Student: How does a binder grip a site that mixes greasy side chains with arginines and acids? The target is a bacterial nuclear transport factor 2 family protein, and the binder an 88-residue miniprotein.

Target: MVTLELMRKISAAFNSRDVERIVDCFAEGATFCLARGPEPVGRTLKGKTAIRQALSDRFTQIPDMRWEGQDYILAGDHAVSLWIVRGKGADGEELNYQGCDIYRFEGDKIIDKNTFWKIVEHKERL

Starting binder: GFEKLLDFYYRALTLYAKDYEGFDEEKLKKIKKEFKKFKKKALKKLSDSSKNNLKAYKLFKKFLKEVKKEFGLKKFNVFEFFREQYQI

Tutor: It has to cover nonpolar surface while leaving charges a partner or access to water. All structures and binding changes here are computed, with none confirmed by measurement. Residues are the binder's unless marked as the target's, and the baseline is the best design so far.

Student: The first round makes F8G and Q87E. Phe8, in helix 1, rests on target Asp57 and Gln61. Gln87, in the tail, lies against target Ala35, Arg36 and Trp117, with a backbone hydrogen bond to that alanine. Does binding strengthen, weaken or hold?

Tutor: It strengthens, by this estimate, and both changes enter the baseline. Glu87 keeps the backbone bond and adds a salt bridge to target Arg36. The binder shifts, bringing Leu5 and Tyr9 onto target Gln61. Charge pairing or removing the ring could be responsible.

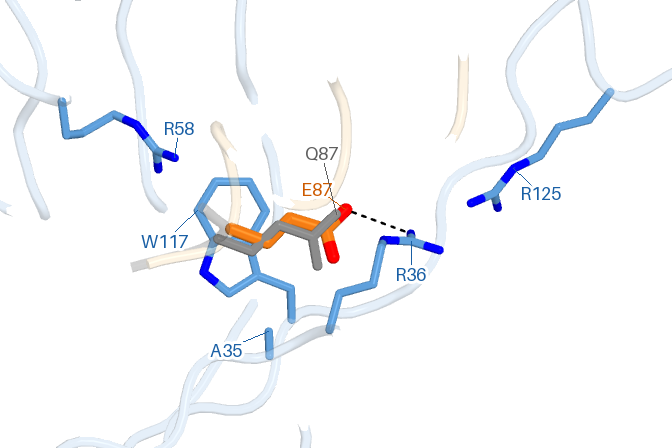
Q87E near target Ala35, Arg36 and Trp117, with the old side chain gray, the new one orange and target residues blue. Here and below, any dashes link polar atoms that lie close in one sampled model; the text counts only contacts that most of the models share.

Student: Next come A12D, L64I and E84H. Ala12 and Leu64 have no lasting target contact. Glu84, in helix 4, touches target Arg36 and forms a salt bridge with target Arg43. Where does this land?

Tutor: Far below the baseline in prediction, with no reliable placement on the target. Mostly neutral histidine may be a poor substitute for an acid between arginines.

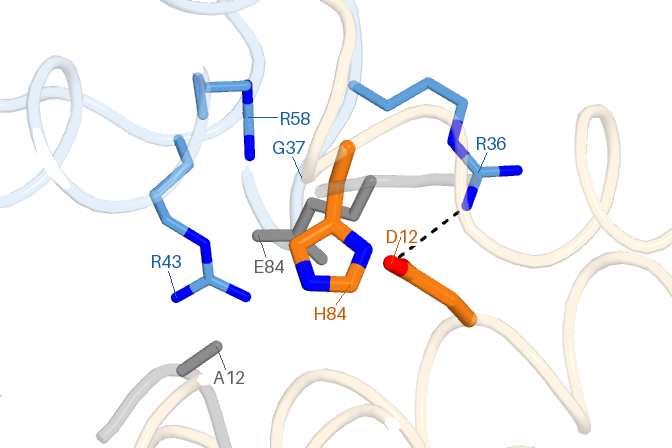
E84H and A12D, with target Arg36, Gly37, Arg43 and Arg58.

Student: Do A12D and E84H alone give the target a stronger partner?

Tutor: No, a far weaker one is predicted, again with an uncertain pose. The loss therefore doesn't require L64I.

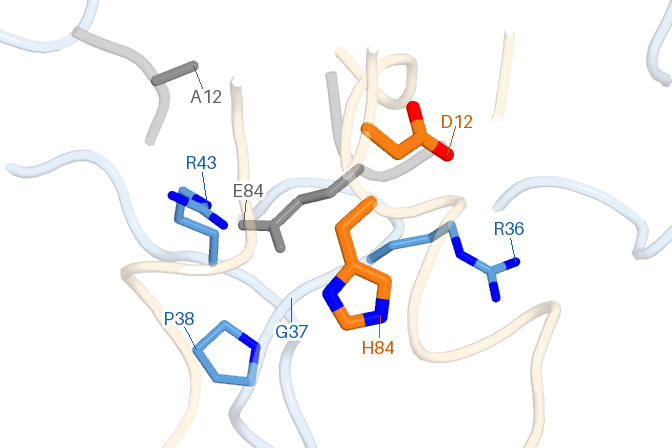
E84H and A12D, with target Arg36, Gly37, Pro38 and Arg43.

Student: What is the net effect of E84H with L15T? Leu15, in helix 1, makes a backbone hydrogen bond with target Arg43.

Tutor: A large predicted loss, with no trustworthy pose. E84H is the common thread, though threonine also suits helices less than leucine does.

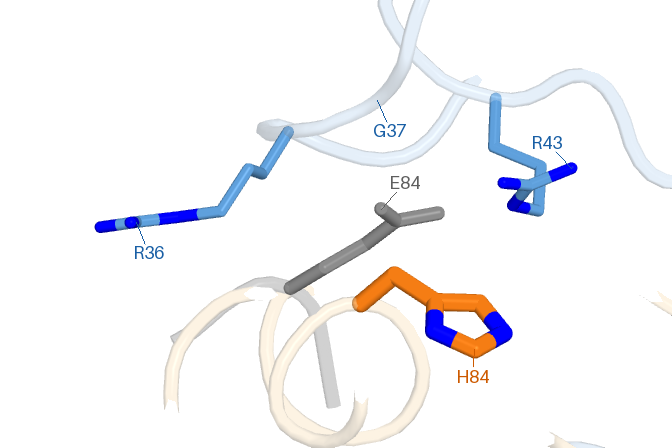
E84H beside target Arg36, Gly37 and Arg43.

Student: What is your estimate for L5Y, L15Q and E80Y? Leu5 rests on target Thr60 and Gln61, Leu15 bonds to target Arg43, and Glu80 forms salt bridges with target Arg36 and Arg125.

Tutor: Predicted binding weakens greatly. Tyr5 keeps the same neighbors, but Gln15 only grazes its arginine and Tyr80 loses both bridges. Removing that acid is a plausible cause.

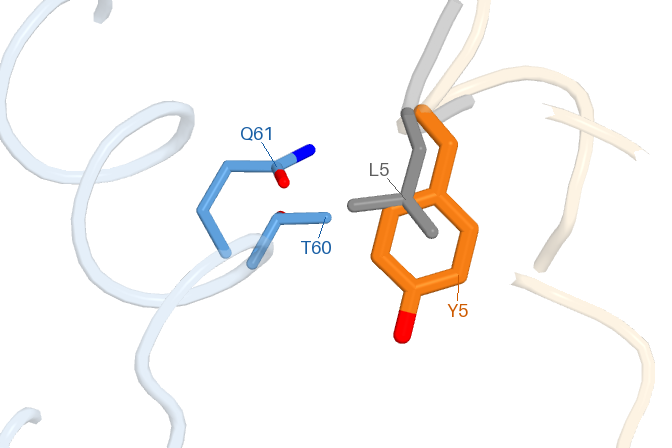
L5Y beside target Thr60 and Gln61.

Student: Where do G8S and I88A land? Gly8 just brushes target Asp57, while the terminal Ile88 nestles among target Phe32, Leu34, Ala54, Leu55 and Arg58.

Tutor: Far below the baseline, and the prediction finds no dependable pose. Alanine probably leaves that largely hydrophobic pocket underfilled, though it isn't tested alone.

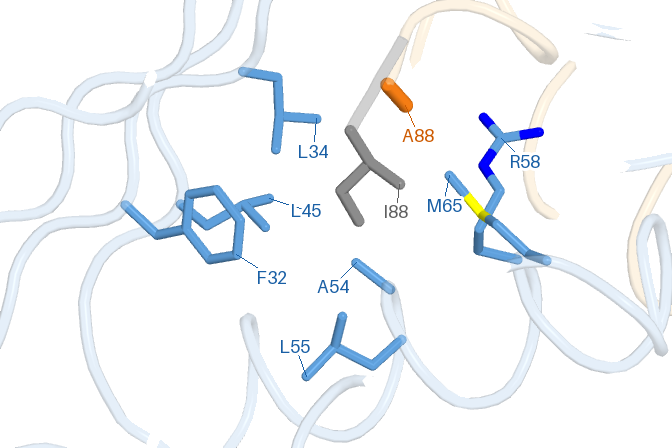
I88A among target Phe32, Leu34, Ala54, Leu55 and Arg58.

Student: Do R11L, L54A and E84D make a stronger partner? Arg11 touches target Gln53 and pairs with target Asp57, Leu54 in helix 3 meets target Asp91, and Glu84 pairs with target Arg43.

Tutor: No, a much weaker one in prediction, with no convincing placement. Leucine cannot form a salt bridge, alanine offers less surface and aspartate has less reach, so any could contribute.

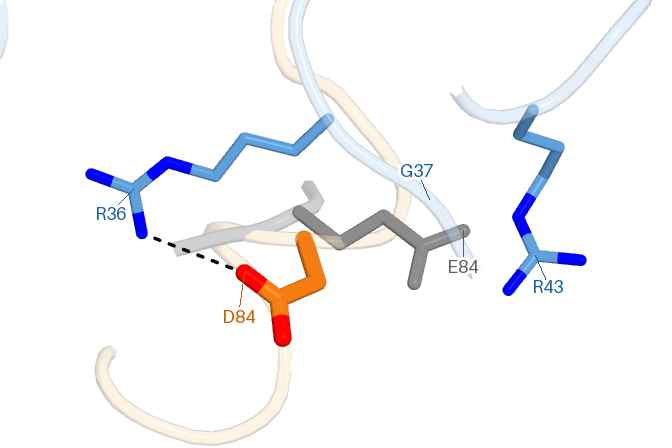
E84D beside target Arg36, Gly37 and Arg43.

Student: What is the net effect of L15I, Q85P and E87H? Leu15 and Gln85 make backbone hydrogen bonds with target Arg43 and Arg58 respectively, and Glu87 pairs with target Arg36.

Tutor: A predicted loss. Ile15 still touches its arginine and His87 keeps the backbone bond to target Ala35, but the salt bridge goes. Pro85 loses its hydrogen bond and may distort the end of helix 4.

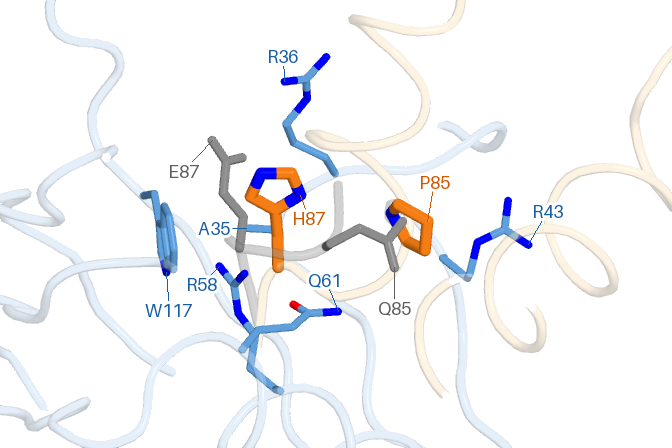
E87H and Q85P near target Ala35, Arg36, Arg43 and Arg58.

Student: Does F79E with E87H strengthen, weaken or preserve binding? Phe79 lies against target His122, Glu124 and Arg125.

Tutor: It roughly preserves it, by this estimate, and the baseline stays. Glu79 makes no stable contact, while His87 keeps its backbone bond. Both the ring and the salt bridge seem dispensable, which points to L15I or Q85P in the previous round.

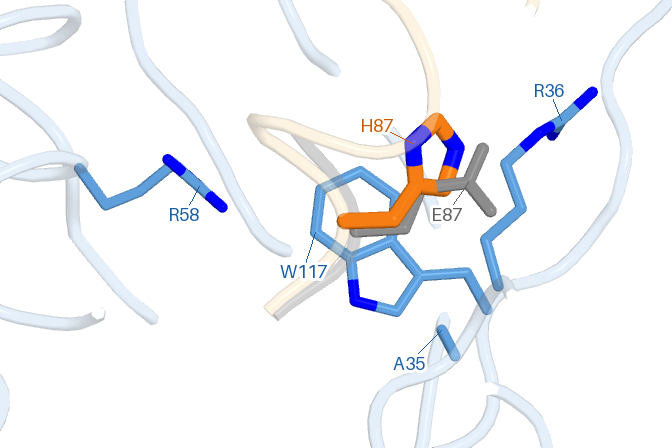
E87H near target Ala35, Arg36 and Trp117.

Student: Where do Q85A and E87Q land, given those same links to target Arg58 and Arg36?

Tutor: About on par in prediction, so neither is kept. Ala85 loses contact, and Gln87 still bonds to target Ala35. That backbone bond may matter more than charge, so the first round's gain can't simply be credited to Glu87.

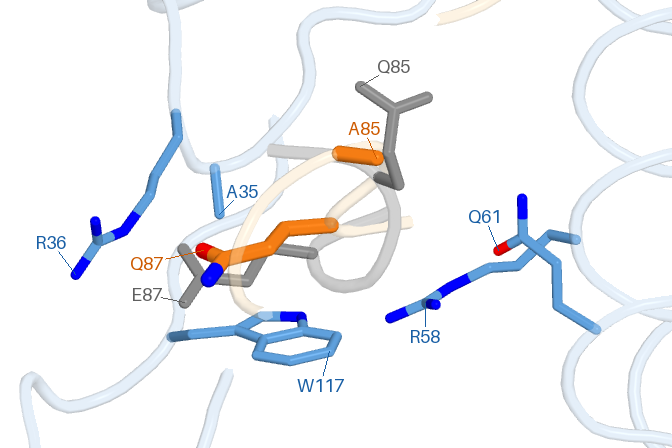
E87Q and Q85A near target Ala35, Arg36 and Arg58.

Student: Do L15A, Q85N and I88M give a stronger partner? The old residues hold target Arg43, target Arg58 and the hydrophobic pocket, respectively.

Tutor: No, a far weaker one is expected. Yet Ala15 and Asn85 keep their backbone bonds, and Met88 meets the same pocket residues. Those contacts don't explain the loss, though flexible methionine may fit less snugly.

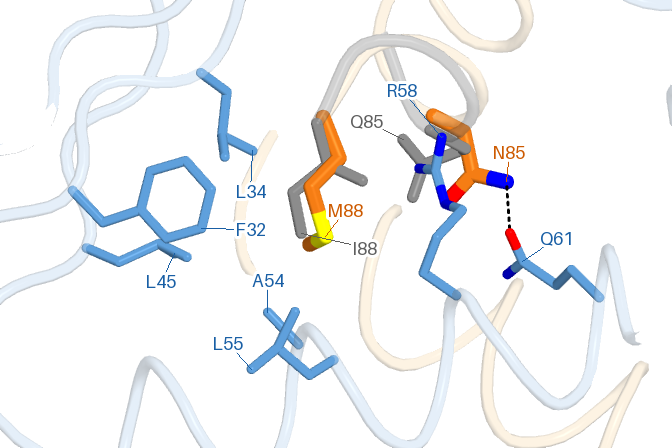
I88M and Q85N near target Phe32, Leu34, Leu55, Arg58 and Gln61.

Student: What is the net effect of N53Q and E84Y? Asn53 hydrogen-bonds to the backbone of target Gln61, and Glu84 sits between target Arg36 and Arg43.

Tutor: Essentially none is predicted, and the baseline stands. Gln53 keeps the bond. Tyr84 lies on target Arg36 and Gly37 and hydrogen-bonds to target Arg43, apparently replacing the salt bridge. So position 84 needn't be acidic.

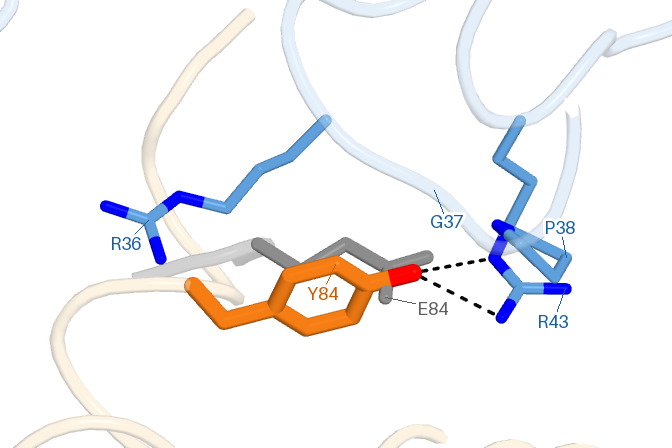
E84Y beside target Arg36, Gly37, Pro38 and Arg43.

Student: What is your estimate for L5D, L54V and Y86K? The leucines cover target Thr60, Gln61 and Asp91. Tyr86 touches target Ile62, hydrogen-bonds to target Ala90 and Asp91, and has a backbone bond with target Arg58.

Tutor: Predicted binding weakens sharply, with no credible pose. Putting charges in place of a leucine and an aromatic ring probably sacrifices packing.

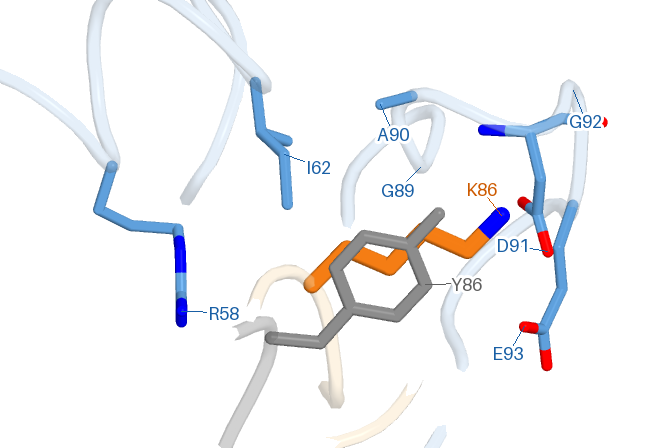
Y86K, overlaid on the earlier design's pose, near target Arg58, Ile62, Ala90 and Asp91.

Student: Where do L15I and D19Y land? Leu15 bonds to target Arg43, while Asp19 forms a salt bridge with it and touches target Pro38.

Tutor: Far below the baseline in prediction, without a settled pose. Tyrosine cannot supply Asp19's charge, but L15I also appeared in an earlier loss, so either may be responsible.

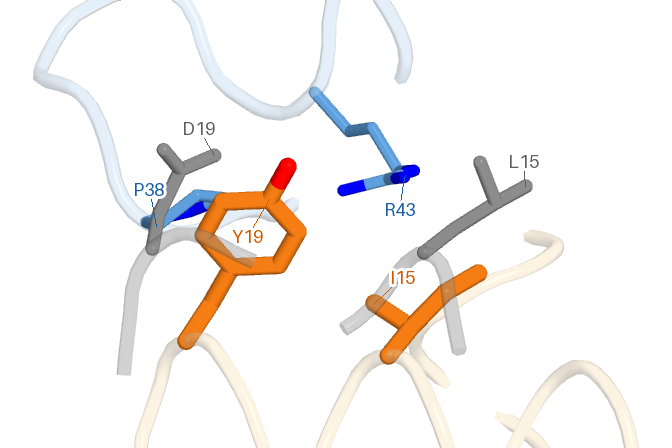
D19Y and L15I beside target Pro38 and Arg43.

Student: Do Y57F and Y86F make a stronger partner? Tyr57 rests on target Ala90 and Asp91, where Tyr86 hydrogen-bonds.

Tutor: No, a weaker one is predicted. Phe57 keeps only the aspartate contact, and Phe86 lies on target Gln61 and Ile62 without hydrogen bonds. Only hydroxyls are removed, so at least one probably matters.

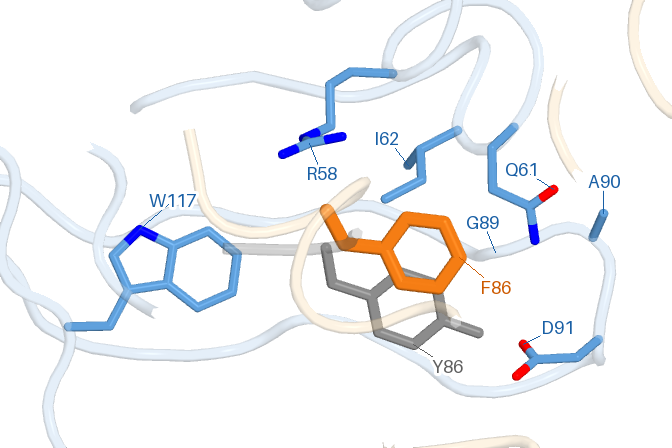
Y86F near target Gln61, Ile62, Ala90 and Asp91.

Student: What is the net effect of G8S, E34D and V78I? Gly8 skims target Asp57, and the other two have no regular target contact.

Tutor: A large predicted gain, and all three enter the baseline. Ser8 sits against target Asp57 and hydrogen-bonds to target Gln61, while Tyr20 reaches target Pro38. A small polar side chain seems to suit this spot, although Asp34 and Ile78, still off the interface, could help indirectly. The earlier loss with G8S now looks attributable to I88A.

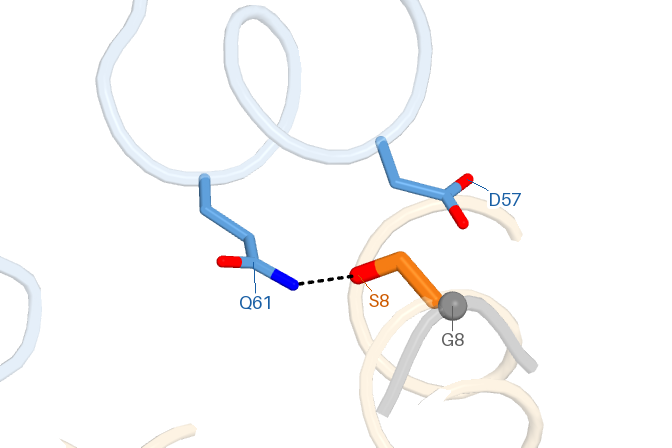
G8S beside target Asp57 and Gln61.

Student: What is your estimate for L15T, F76S and E84H? Leu15 now only grazes target Arg43, Phe76 has no lasting target contact, and Glu84 still pairs with that arginine.

Tutor: Binding weakens greatly, by this estimate. The binder shifts, Thr15 and Ser76 make no stable contact, and His84 touches only target Arg36. Glu80 also loses its bridge there, so the disturbance seems to spread.

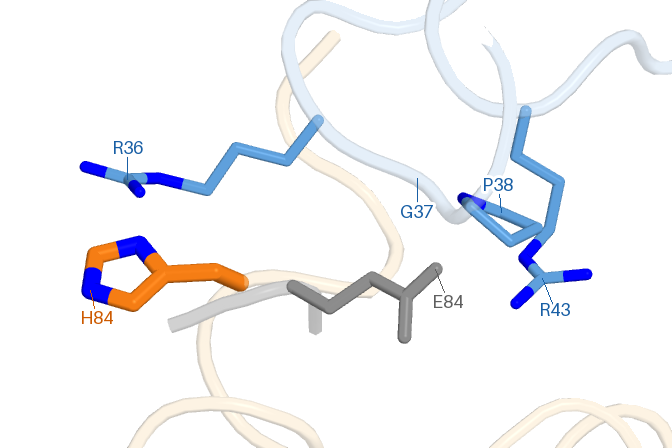
E84H beside target Arg36, Gly37, Pro38 and Arg43.

Student: Where does E84H land with L54K? Leu54 rests on target Asp91.

Tutor: Far below the baseline in prediction. Lys54 scarcely reaches the aspartate, forming no salt bridge. His84 gains a backbone bond with target Arg58 but again misses target Arg43, which glutamate and tyrosine both engage. That may explain the repeated losses.

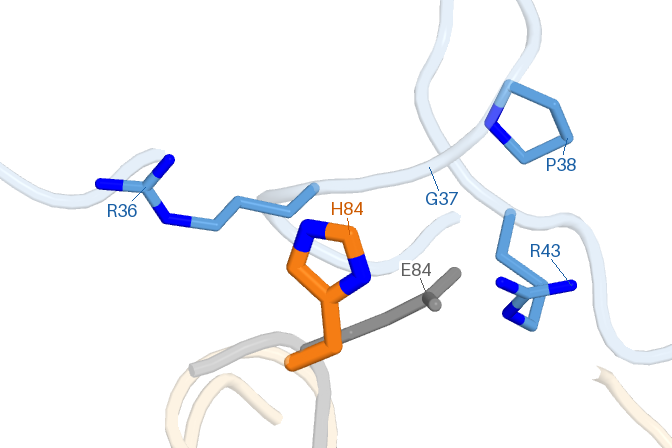
E84H with target Arg36, Gly37, Pro38 and Arg43.

Student: Do L15E, Y57E and R83W give a stronger partner? Leu15 brushes target Arg43, and Tyr57 covers target Ala90 and Asp91. Arg83 pairs with target Glu93 and hydrogen-bonds to target Tyr97, though close to target Arg36 and Arg125.

Tutor: No, a far weaker one is predicted. Glu15 makes a backbone bond with target Arg43, but Glu57 brings negative charge beside target Asp91. Trp83 spreads over target Glu93, Leu95, Tyr97 and Arg125 without the polar links. Repulsion and lost pairing may outweigh that packing.

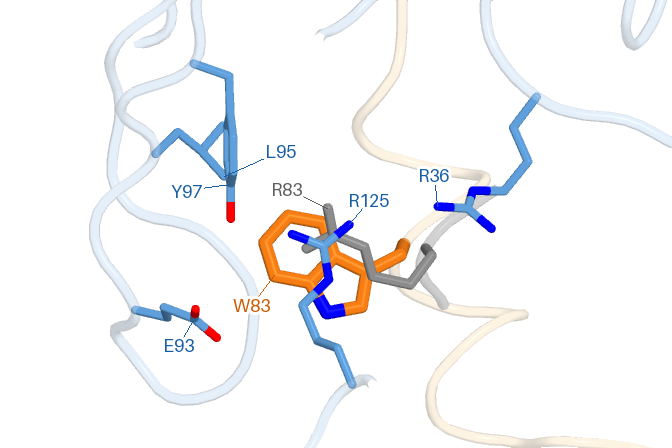
R83W among target Arg36, Glu93, Leu95, Tyr97 and Arg125.

Student: Which design is best overall?

Tutor: The one carrying F8S, E34D, V78I and Q87E. It is predicted to bind far better than the start, with a confidently modelled interface.

Final binder: GFEKLLDSYYRALTLYAKDYEGFDEEKLKKIKKDFKKFKKKALKKLSDSSKNNLKAYKLFKKFLKEVKKEFGLKKFNIFEFFREQYEI

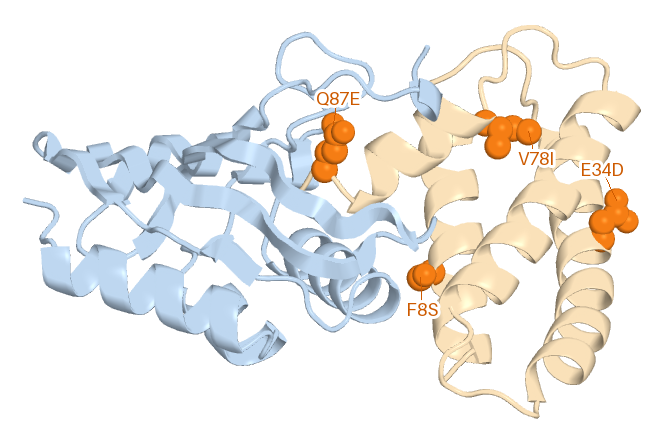
The final complex, with the target pale blue, the binder pale orange and side chains that differ from the start as orange spheres.

Student: What does this target want from a binder?

Tutor: Changes always came in groups, so single positions remain inferences. The predictions favor isoleucine at 88 in the pocket by target Phe32 and Leu34, and a backbone bond from 87 to target Ala35, with some freedom of side chain. They favor acids at 19 and 80 facing the target's arginines, and glutamate or tyrosine at 84 reaching target Arg43.

Arg11 and Arg83 pair with target Asp57 and Glu93, while a small polar Ser8 suits target Gln61. Tyrosines at 57 and 86 are favored, as are leucines at 5, 15 and 54, whereas 79 looks more forgiving. The predictions argue against histidine at 84, proline at 85, alanine or methionine at 88, and an acid beside target Asp91.